A tryptophan on a helix is the most distinctive residue at this site, which also takes in several prolines, valines and aspartates. The target is a transcriptional regulator from Burkholderia, possibly a single domain of it, and the binder is a 125-residue nanobody.

Target sequence: MDLRTYLDAERGRLVKLASAISAHASDISAWANKKRPVPVPFGWPIERATSGSVTRIDLFPHDVIRDVWPELAQQKEIA

Starting nanobody: QVQLVESGGGSVQAGGSLRLSCAASGNSEYLFIMGWFRQGPGKEREGVASIETFRGSTYYTDSVKGRFTISQDNAKNTIYLQMNSLKPEDTAMYFCAGVYAMAPDPLSVSGYKYWGRGTQVTVSS

Backbone model:
């Protein structure tokens, strides 16, 4: 699911995620509202902290995924 | 695809100043680190300066510290290199580069995937 949908599904998710990935809540809100792009180093931490609810494929365009995590781009192609 | 276009190169006398610009397009807003590299006559391409786009951390090769300043305008996906107190040994083709993931060495050529075509800087004595 996209990051905004994840945050809106349950009260307190923004504060929890901020703590889990060592980011400011205002930055996460800006990412969720597409005001600023998610920095690539936060991709795996967000996926891990959300237990896979928000994946790196949800967070980044295909050419970013292909460049940084080529195995993820191949998984979608195979499936 | 990411495209990087340098501008601002030219000829100046020693002691002069130039400001280089690198405009990025495509999915360039996801670039984690961008930098300037240069290649002088008969030399290998070397890192000059780089900047992490999220935190703004900067890195410089020793020969340019105190003379060159890298900066960014995130709203325009553009980085700049202010070059002051230029020396003849700064003469080179200057390249803009970028990558989505941090390289182990932010000044290493091998850490960067996307490259501009370069802009020539010539410093005469």
């Amino acid at each position: 699911m996209d990051l905004r949908t994840y945050l809106d599904a349950e009260r307190g998710r923004l504060v929890k995620l901020a703590s889990a990935i060592s980011a400011h809540a205002s930055d996460i809100s800006a990412w969720a509202n597409k005001k600023r792009p998610v920095p690539v180093p936060f991709g795996w931490p967000i996926e891990r902290a959300t237990s896979g609810s928000v994946t790196r494929i949800d967070l980044f365009p295909h050419d970013v995924i292909r460049d940084v995590w080529p195995e993820l781009a191949q998984q979608k192609e195979i499936a | 695809q990411v495209q990087l276009v340098e501008s601002g190169g030219g000829s100046v006398q020693a002691g002069g100043s130039l400001r280089l610009s690198c405009a990025a397009s495509g999915n360039s807003e996801y670039l984690f680190i961008m930098g300037w590299f240069r290649q002088g006559p008969g030399k290998e391409r070397e890192g000059v300066a780089s900047i992490e786009t999220f935190r703004g951390s900067t890195y410089y090769t020793d020969s340019v510290k105190g003379r060159f300043t890298i900066s960014q305008d995130n709203a325009k996906n553009t980085i700049y290199l202010q070059m002051n107190s230029l020396k003849p040994e700064d003469t080179a083709m200057y390249f803009c580069a970028g990558v989505y993931a941090m390289a182990p060495d932010p000044l290493s050529v091998s850490g960067y995937k996307y490259w501009g075509r370069g802009t020539q800087v010539t410093v005469s004595s």

Every structure here is generated by a model, and every effect on binding is predicted from those structures rather than measured. Residues are numbered sequentially along each chain, not by an antibody scheme. All changes are in the binder, and each mutant is compared with the parent sequence, the best design up to that point.

## Mutant 1: Phe54Trp + Tyr100Ile

Phe54, in CDR2, rests against the target's Trp31, Pro39 and Phe42, while Tyr100, in CDR3, lies on target Val64, Asp67 and Val68. With a larger ring at the first position and a branched aliphatic group at the second, the mutant ranks far lower.

The model cannot place it reliably on the target, so there are no new contacts to read. Tryptophan may crowd its site, or isoleucine may cover too little of the helix. The two effects cannot be separated.

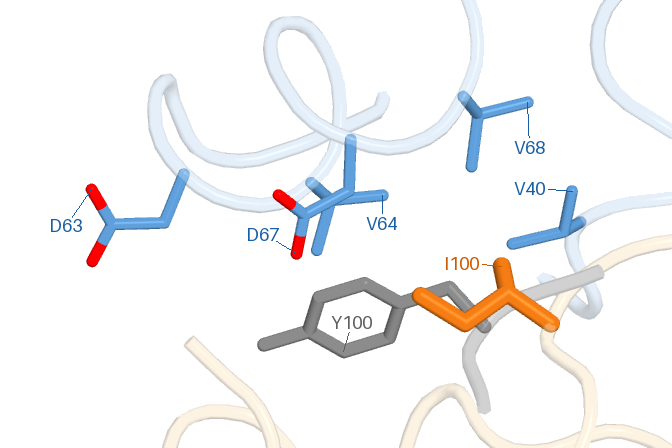
Tyr100Ile beside target Val40, Asp63, Val64, Asp67 and Val68, with the old side chain gray, the new one orange and the target's residues blue. In every panel, a dashed line is a polar contact in that particular model; the text follows the consensus of the predictions, so the two can differ.

## Mutant 2: Tyr30Met + Tyr114Glu

In CDR1, Tyr30 sits on a nonpolar patch made of target Pro37, Phe60, Pro61 and Val64. In CDR3, Tyr114 forms a hydrogen bond with target Asp67. The predicted effect of replacing both is strongly negative.

No dependable binding mode emerges. Methionine lacks a flat ring to lay against the prolines, and glutamate would bring negative charge toward an aspartate, so either could be responsible.

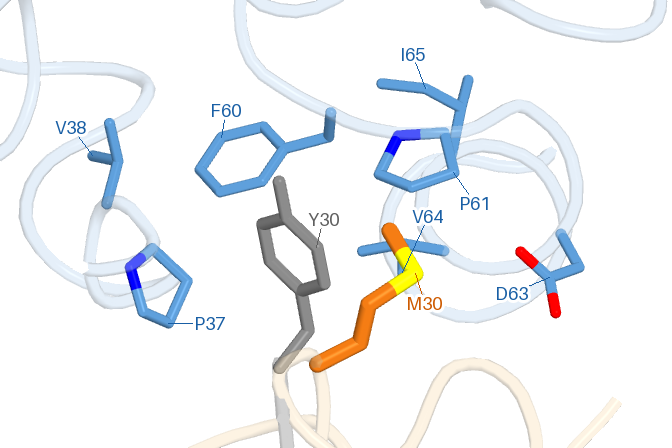
Tyr30Met, laid onto the parent's pose, with target Pro37, Phe60, Pro61 and Val64.

## Mutant 3: Thr58Pro

Thr58 belongs to CDR2 and has no lasting contact with the target. Proline here leaves the ranking essentially unchanged, and the parent sequence stays.

Pro58 does not reach the target either. Proline restricts the backbone and removes an amide hydrogen, which this position appears to tolerate without gaining anything.

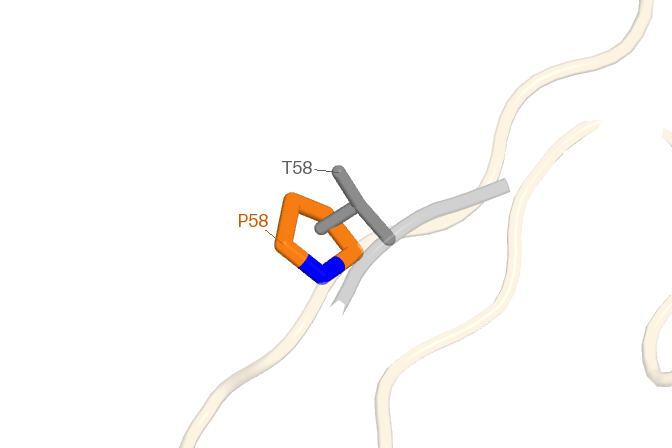
Thr58Pro, with no target residue near enough to be drawn.

## Mutant 4: Tyr30Val + Phe54Leu

Two aromatic residues become smaller aliphatic ones: Tyr30, on the patch around target Pro37 and Phe60, and Phe54, beside target Trp31 and Phe42. This mutant is predicted to bind much more weakly.

Its position on the target is uncertain. Both new side chains are hydrophobic, which suggests that hydrophobicity alone is not enough at one or both sites.

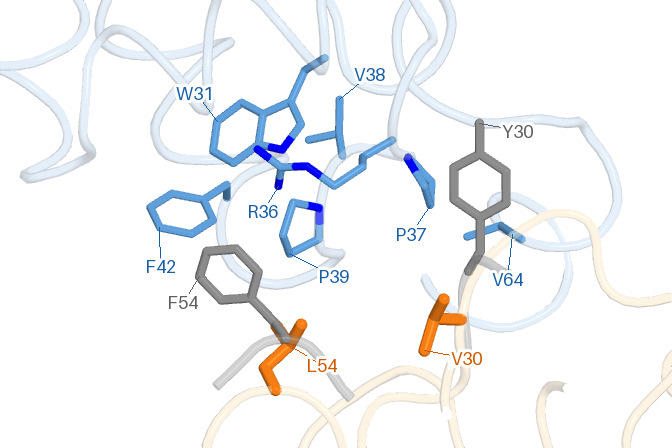
Tyr30Val + Phe54Leu with target Trp31, Pro37, Pro39, Phe42 and Val64.

## Mutant 5: Tyr30Arg

Tyr30 now changes alone, exchanging the ring that lies on target Pro37, Phe60, Pro61 and Val64 for a long, positively charged side chain. By the model, the mutant is far less likely to bind.

Again no trustworthy complex forms, and here the loss belongs to position 30. The nonpolar patch probably offers little to repay stripping water from a charged group.

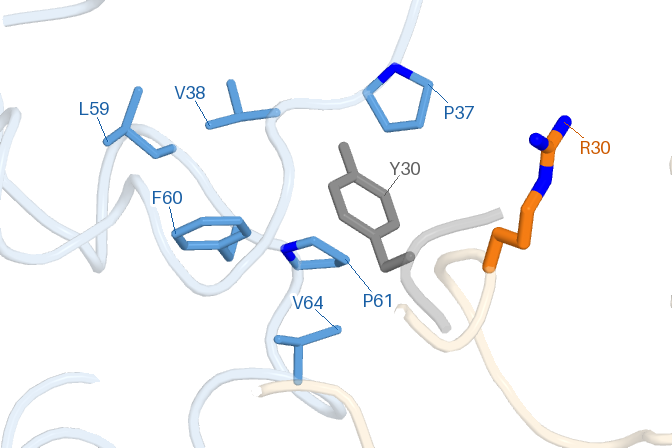
Tyr30Arg with target Pro37, Phe60, Pro61 and Val64.

## Mutant 6: Asn27Leu + Tyr30Glu

The binder's Asn27, in CDR1, hydrogen-bonds to target Asp63, next to the patch that Tyr30 covers. With leucine and glutamate in their places, the design ranks much worse.

The model settles on no clear arrangement. Leucine's side chain cannot make the hydrogen bond, and glutamate would put a charge on a nonpolar surface near an aspartate. Since position 30 can cause such a loss alone, little is learned about Asn27.

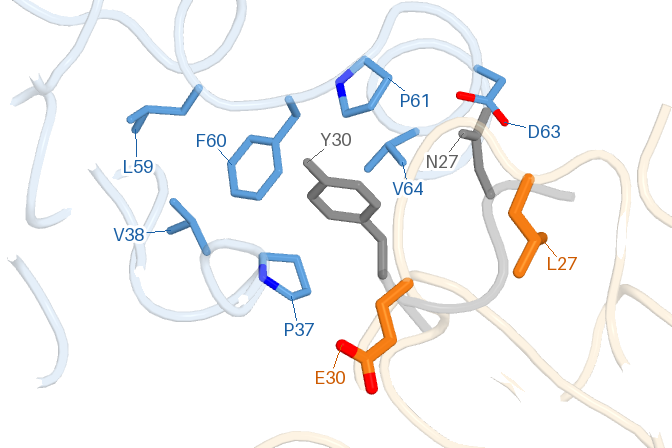
Asn27Leu + Tyr30Glu with target Pro37, Phe60, Pro61, Asp63 and Val64.

## Mutant 7: Tyr30Ile

Isoleucine offers an uncharged, nonpolar replacement for the ring on target Pro37, Phe60, Pro61 and Val64. The mutant ranks far below the parent sequence.

It too lacks a reliable pose, so charge cannot be the whole explanation at position 30. A broad aromatic face, which stacks well against proline rings, seems the common requirement.

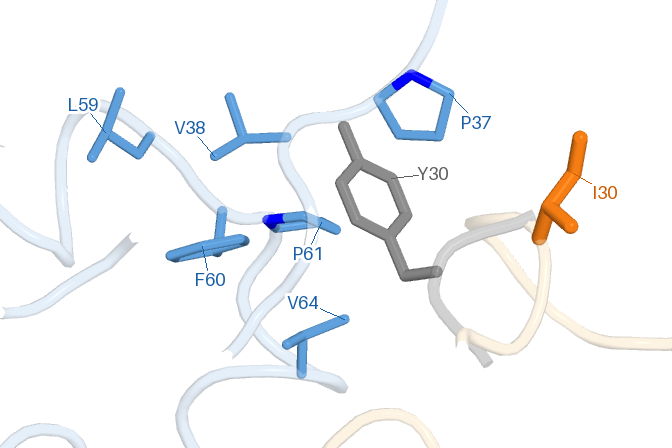
Tyr30Ile with target Pro37, Phe60, Pro61 and Val64.

## Mutant 8: Ile33Leu + Ala103Val

Neither Ile33 in CDR1 nor Ala103 in CDR3 touches the target consistently. The predicted effect of these two conservative changes is positive, and the mutant becomes the parent sequence.

Leu33 and Val103 also stay out of the interface, so contacts do not explain the gain. Altered packing within the nanobody might support its loops, but neither change can be credited individually.

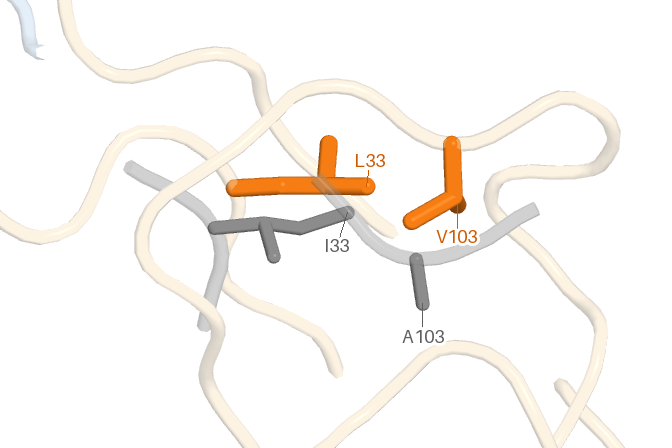
Ile33Leu + Ala103Val, with no target residue close enough to be drawn.

## Mutant 9: Lys113Leu

Lys113, in CDR3, makes a salt bridge with target Asp67. The leucine mutant is predicted to bind more weakly, and lysine is retained.

Leu113 has no steady contact with the target. Losing the charge pair is the likely cost, though a smaller one than losing the ring at position 30.

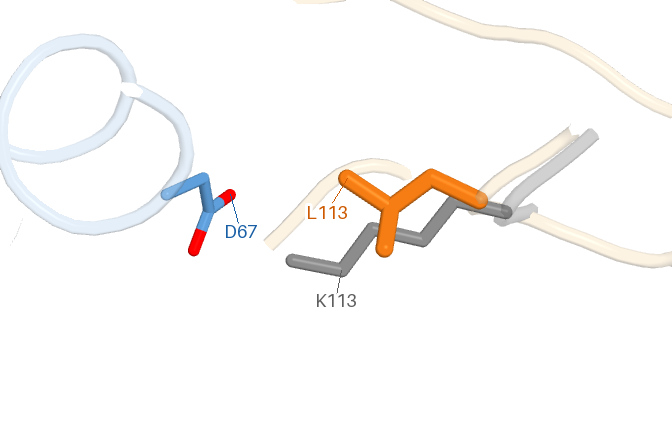
Lys113Leu with target Asp67.

## Mutant 10: Ser57Lys

Ser57 is another CDR2 residue without a persistent target contact. With lysine in its place the design ranks higher, and the change is carried forward.

Lys57 finds no regular partner either. Elsewhere, Lys113 now also packs against target Asp67, and Tyr100 loses a contact with target Val40. Added positive charge may suit a site with several aspartates, but the contacts give no direct explanation.

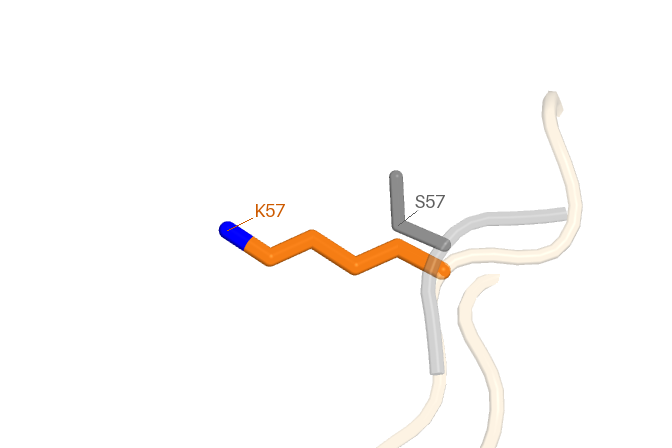
Ser57Lys, with no target residue within drawing range.

## Mutant 11: Tyr30Trp + Phe32Tyr

Both changes keep an aromatic residue in CDR1. Tyr30 covers target Pro37, Phe60, Pro61 and Val64, and Phe32 lies against target Pro39 and Pro41. The mutant is predicted to bind more tightly and becomes the parent sequence.

Trp30 keeps the tyrosine's partners and also reaches target Val38. Tyr32 touches the same prolines as before, while Tyr100 loses target Val68. Wider coverage by the indole ring is a plausible reason, although this pair alone cannot assign the gain.

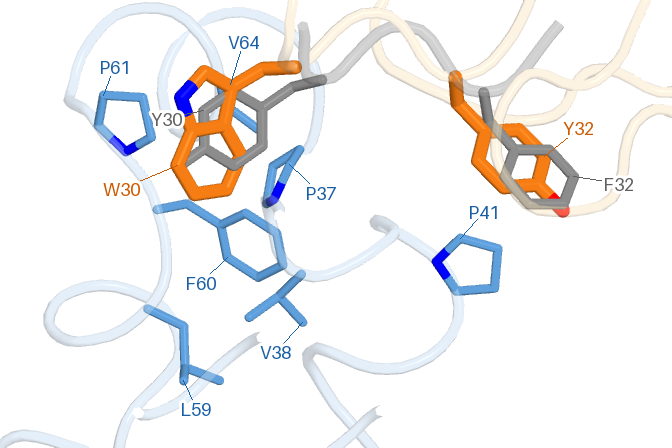
Tyr30Trp + Phe32Tyr with target Pro37, Val38, Pro41, Phe60, Pro61 and Val64.

## Mutant 12: Arg55Gln + Tyr114Phe

In the parent sequence, Arg55 of CDR2 forms a salt bridge with target Asp27, and Tyr114 hydrogen-bonds to target Asp67. Removing the charge from one and the hydroxyl from the other has a large negative predicted effect.

Gln55 no longer engages the target, and Phe114 only grazes Asp67. Phe54 shifts toward target Pro37 and away from target Asp27, Trp31 and Phe42, while the binder's Asn27 gains packing against target Asp63. The lost polar contacts may help hold the loops in place, but their shares are unknown.

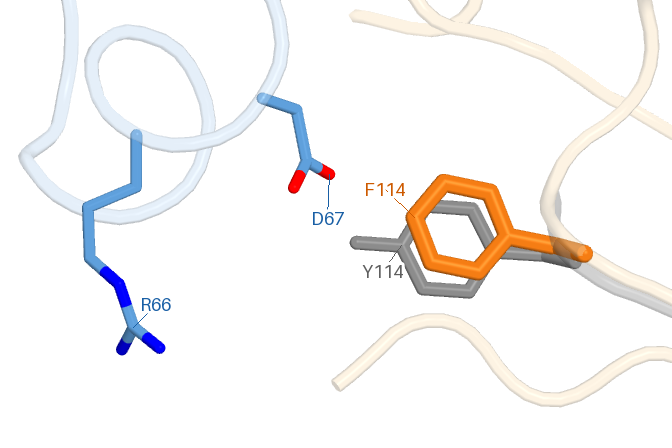
Tyr114Phe with target Arg66 and Asp67.

## Mutant 13: Tyr100Asp + Tyr114Arg

Tyr100 now lies along target Asp63, Val64 and Asp67, and Tyr114 still donates its hydrogen bond to Asp67. With both made charged, the mutant is much less likely to bind, by the model.

No convincing pose is found. Asp100 would face like charges and give up the ring's packing. Arg114 could in principle pair with target Asp67, but might be repelled by the neighboring target Arg66.

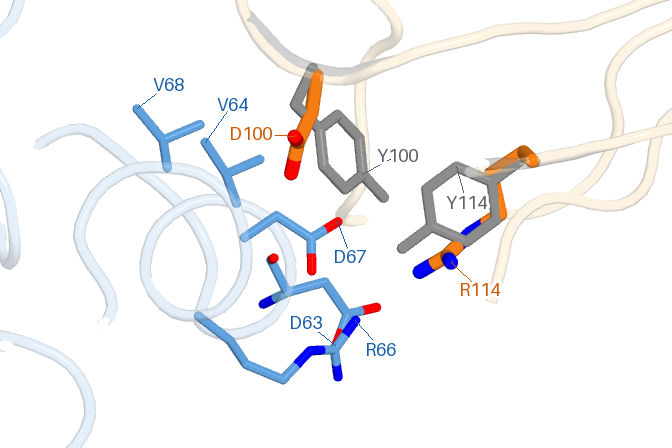
Tyr100Asp + Tyr114Arg, laid onto the parent's pose, with target Asp63, Val64, Arg66, Asp67 and Val68.

## Mutant 14: Trp30Tyr + Arg55Gly

Trp30, which spans the patch including target Val38, returns to tyrosine, and Arg55, the partner of target Asp27, loses its side chain. The result ranks far worse.

Tyr30 keeps the rest of the patch but misses Val38, and Gly55 makes no stable contact. New contacts from the binder's Asn27 to target Pro61 and from Tyr100 to target Val68 do not compensate. The smaller ring, the missing salt bridge or both could account for the drop.

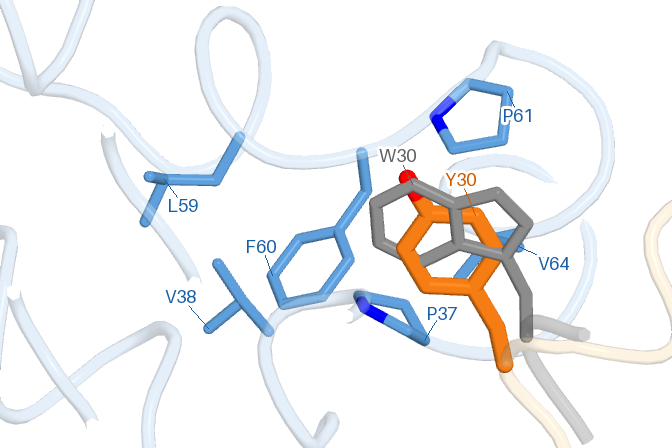
Trp30Tyr with target Pro37, Val38, Phe60, Pro61 and Val64.

## Mutant 15: Phe54Ser + Tyr100Phe

Phe54 touches target Asp27, Trp31, Pro39 and Phe42, and Tyr100 touches target Asp63, Val64 and Asp67. Taking the ring from the first and the hydroxyl from the second gives much weaker predicted binding.

Phe100 keeps the tyrosine's partners, whereas Ser54 loses hold of the target. Tyr32 also leaves target Pro39, and the salt bridge from Arg55 to target Asp27 breaks. This points toward position 54 as a support for its neighbors, though a cost from Tyr100Phe is not excluded.

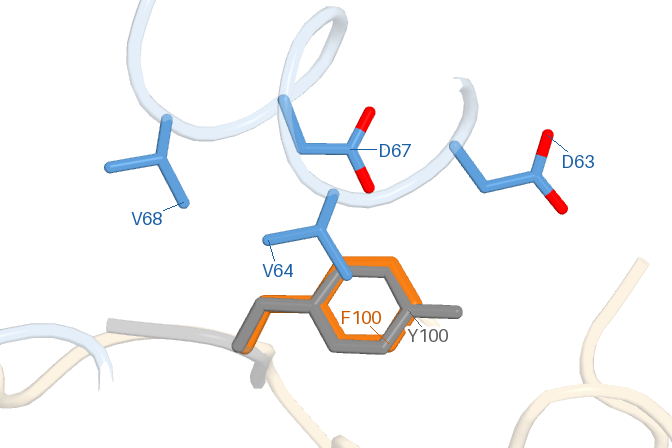
Tyr100Phe with target Asp63, Val64, Asp67 and Val68.

## Mutant 16: Trp30Tyr

Here Trp30 alone reverts, on its patch of target Pro37, Val38, Phe60, Pro61 and Val64. The mutant ranks much lower than the parent sequence.

Tyr30 retains every partner except Val38. This isolates the value of tryptophan in the present background, probably through its larger face. It also means that mutant 14 does not establish a separate role for Arg55.

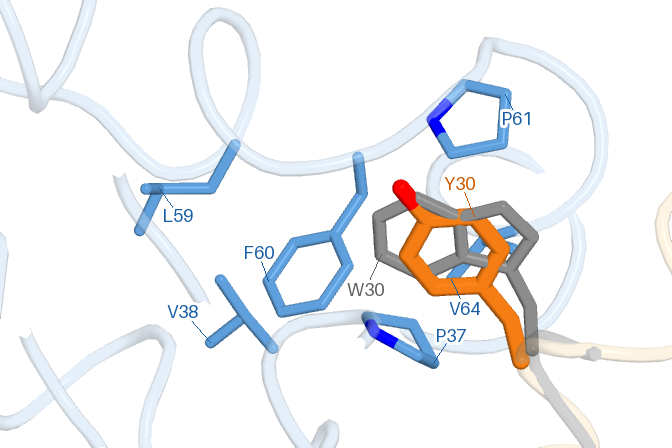
Trp30Tyr with target Pro37, Val38, Leu59, Phe60, Pro61 and Val64.

## What the target favors

The best design is mutant 11, which carries Tyr30Trp + Phe32Tyr + Ile33Leu + Ser57Lys + Ala103Val. It ranks far higher than the starting nanobody, and its predicted interface is moderately confident.

Final nanobody: QVQLVESGGGSVQAGGSLRLSCAASGNSEWLYLMGWFRQGPGKEREGVASIETFRGKTYYTDSVKGRFTISQDNAKNTIYLQMNSLKPEDTAMYFCAGVYAMVPDPLSVSGYKYWGRGTQVTVSS

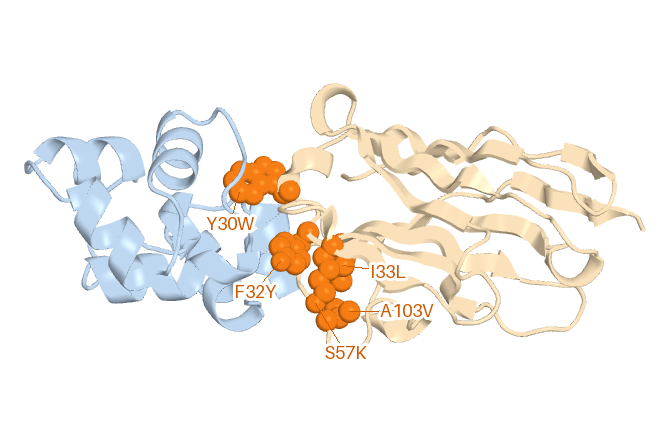
The whole final complex, with the target pale blue, the binder pale orange and the side chains that differ from the start as orange spheres.

The predictions most clearly favor a large aromatic residue at binder position 30, over target Pro37, Val38, Phe60, Pro61 and Val64. Tryptophan ranks above tyrosine, and aliphatic or charged residues are to be avoided. The favored design also keeps Phe54 against target Trp31 and Phe42, Tyr32 on target Pro39 and Pro41, and Tyr100 along the helix at target Val64. Those positions change only in pairs, so the case for each ring is less certain.

Around the rings, the predictions favor positive charges and hydrogen-bond donors facing the target's aspartates. Lys113 at target Asp67 is supported by a single change, despite lying near target Arg66. Tyr114 at target Asp67, Arg55 at target Asp27 and Asn27 at target Asp63 are worth keeping on less direct evidence, and acidic replacements near these aspartates look unpromising. Away from the interface, the model prefers Lys57 and the Leu33 and Val103 pair, for reasons the contacts do not reveal.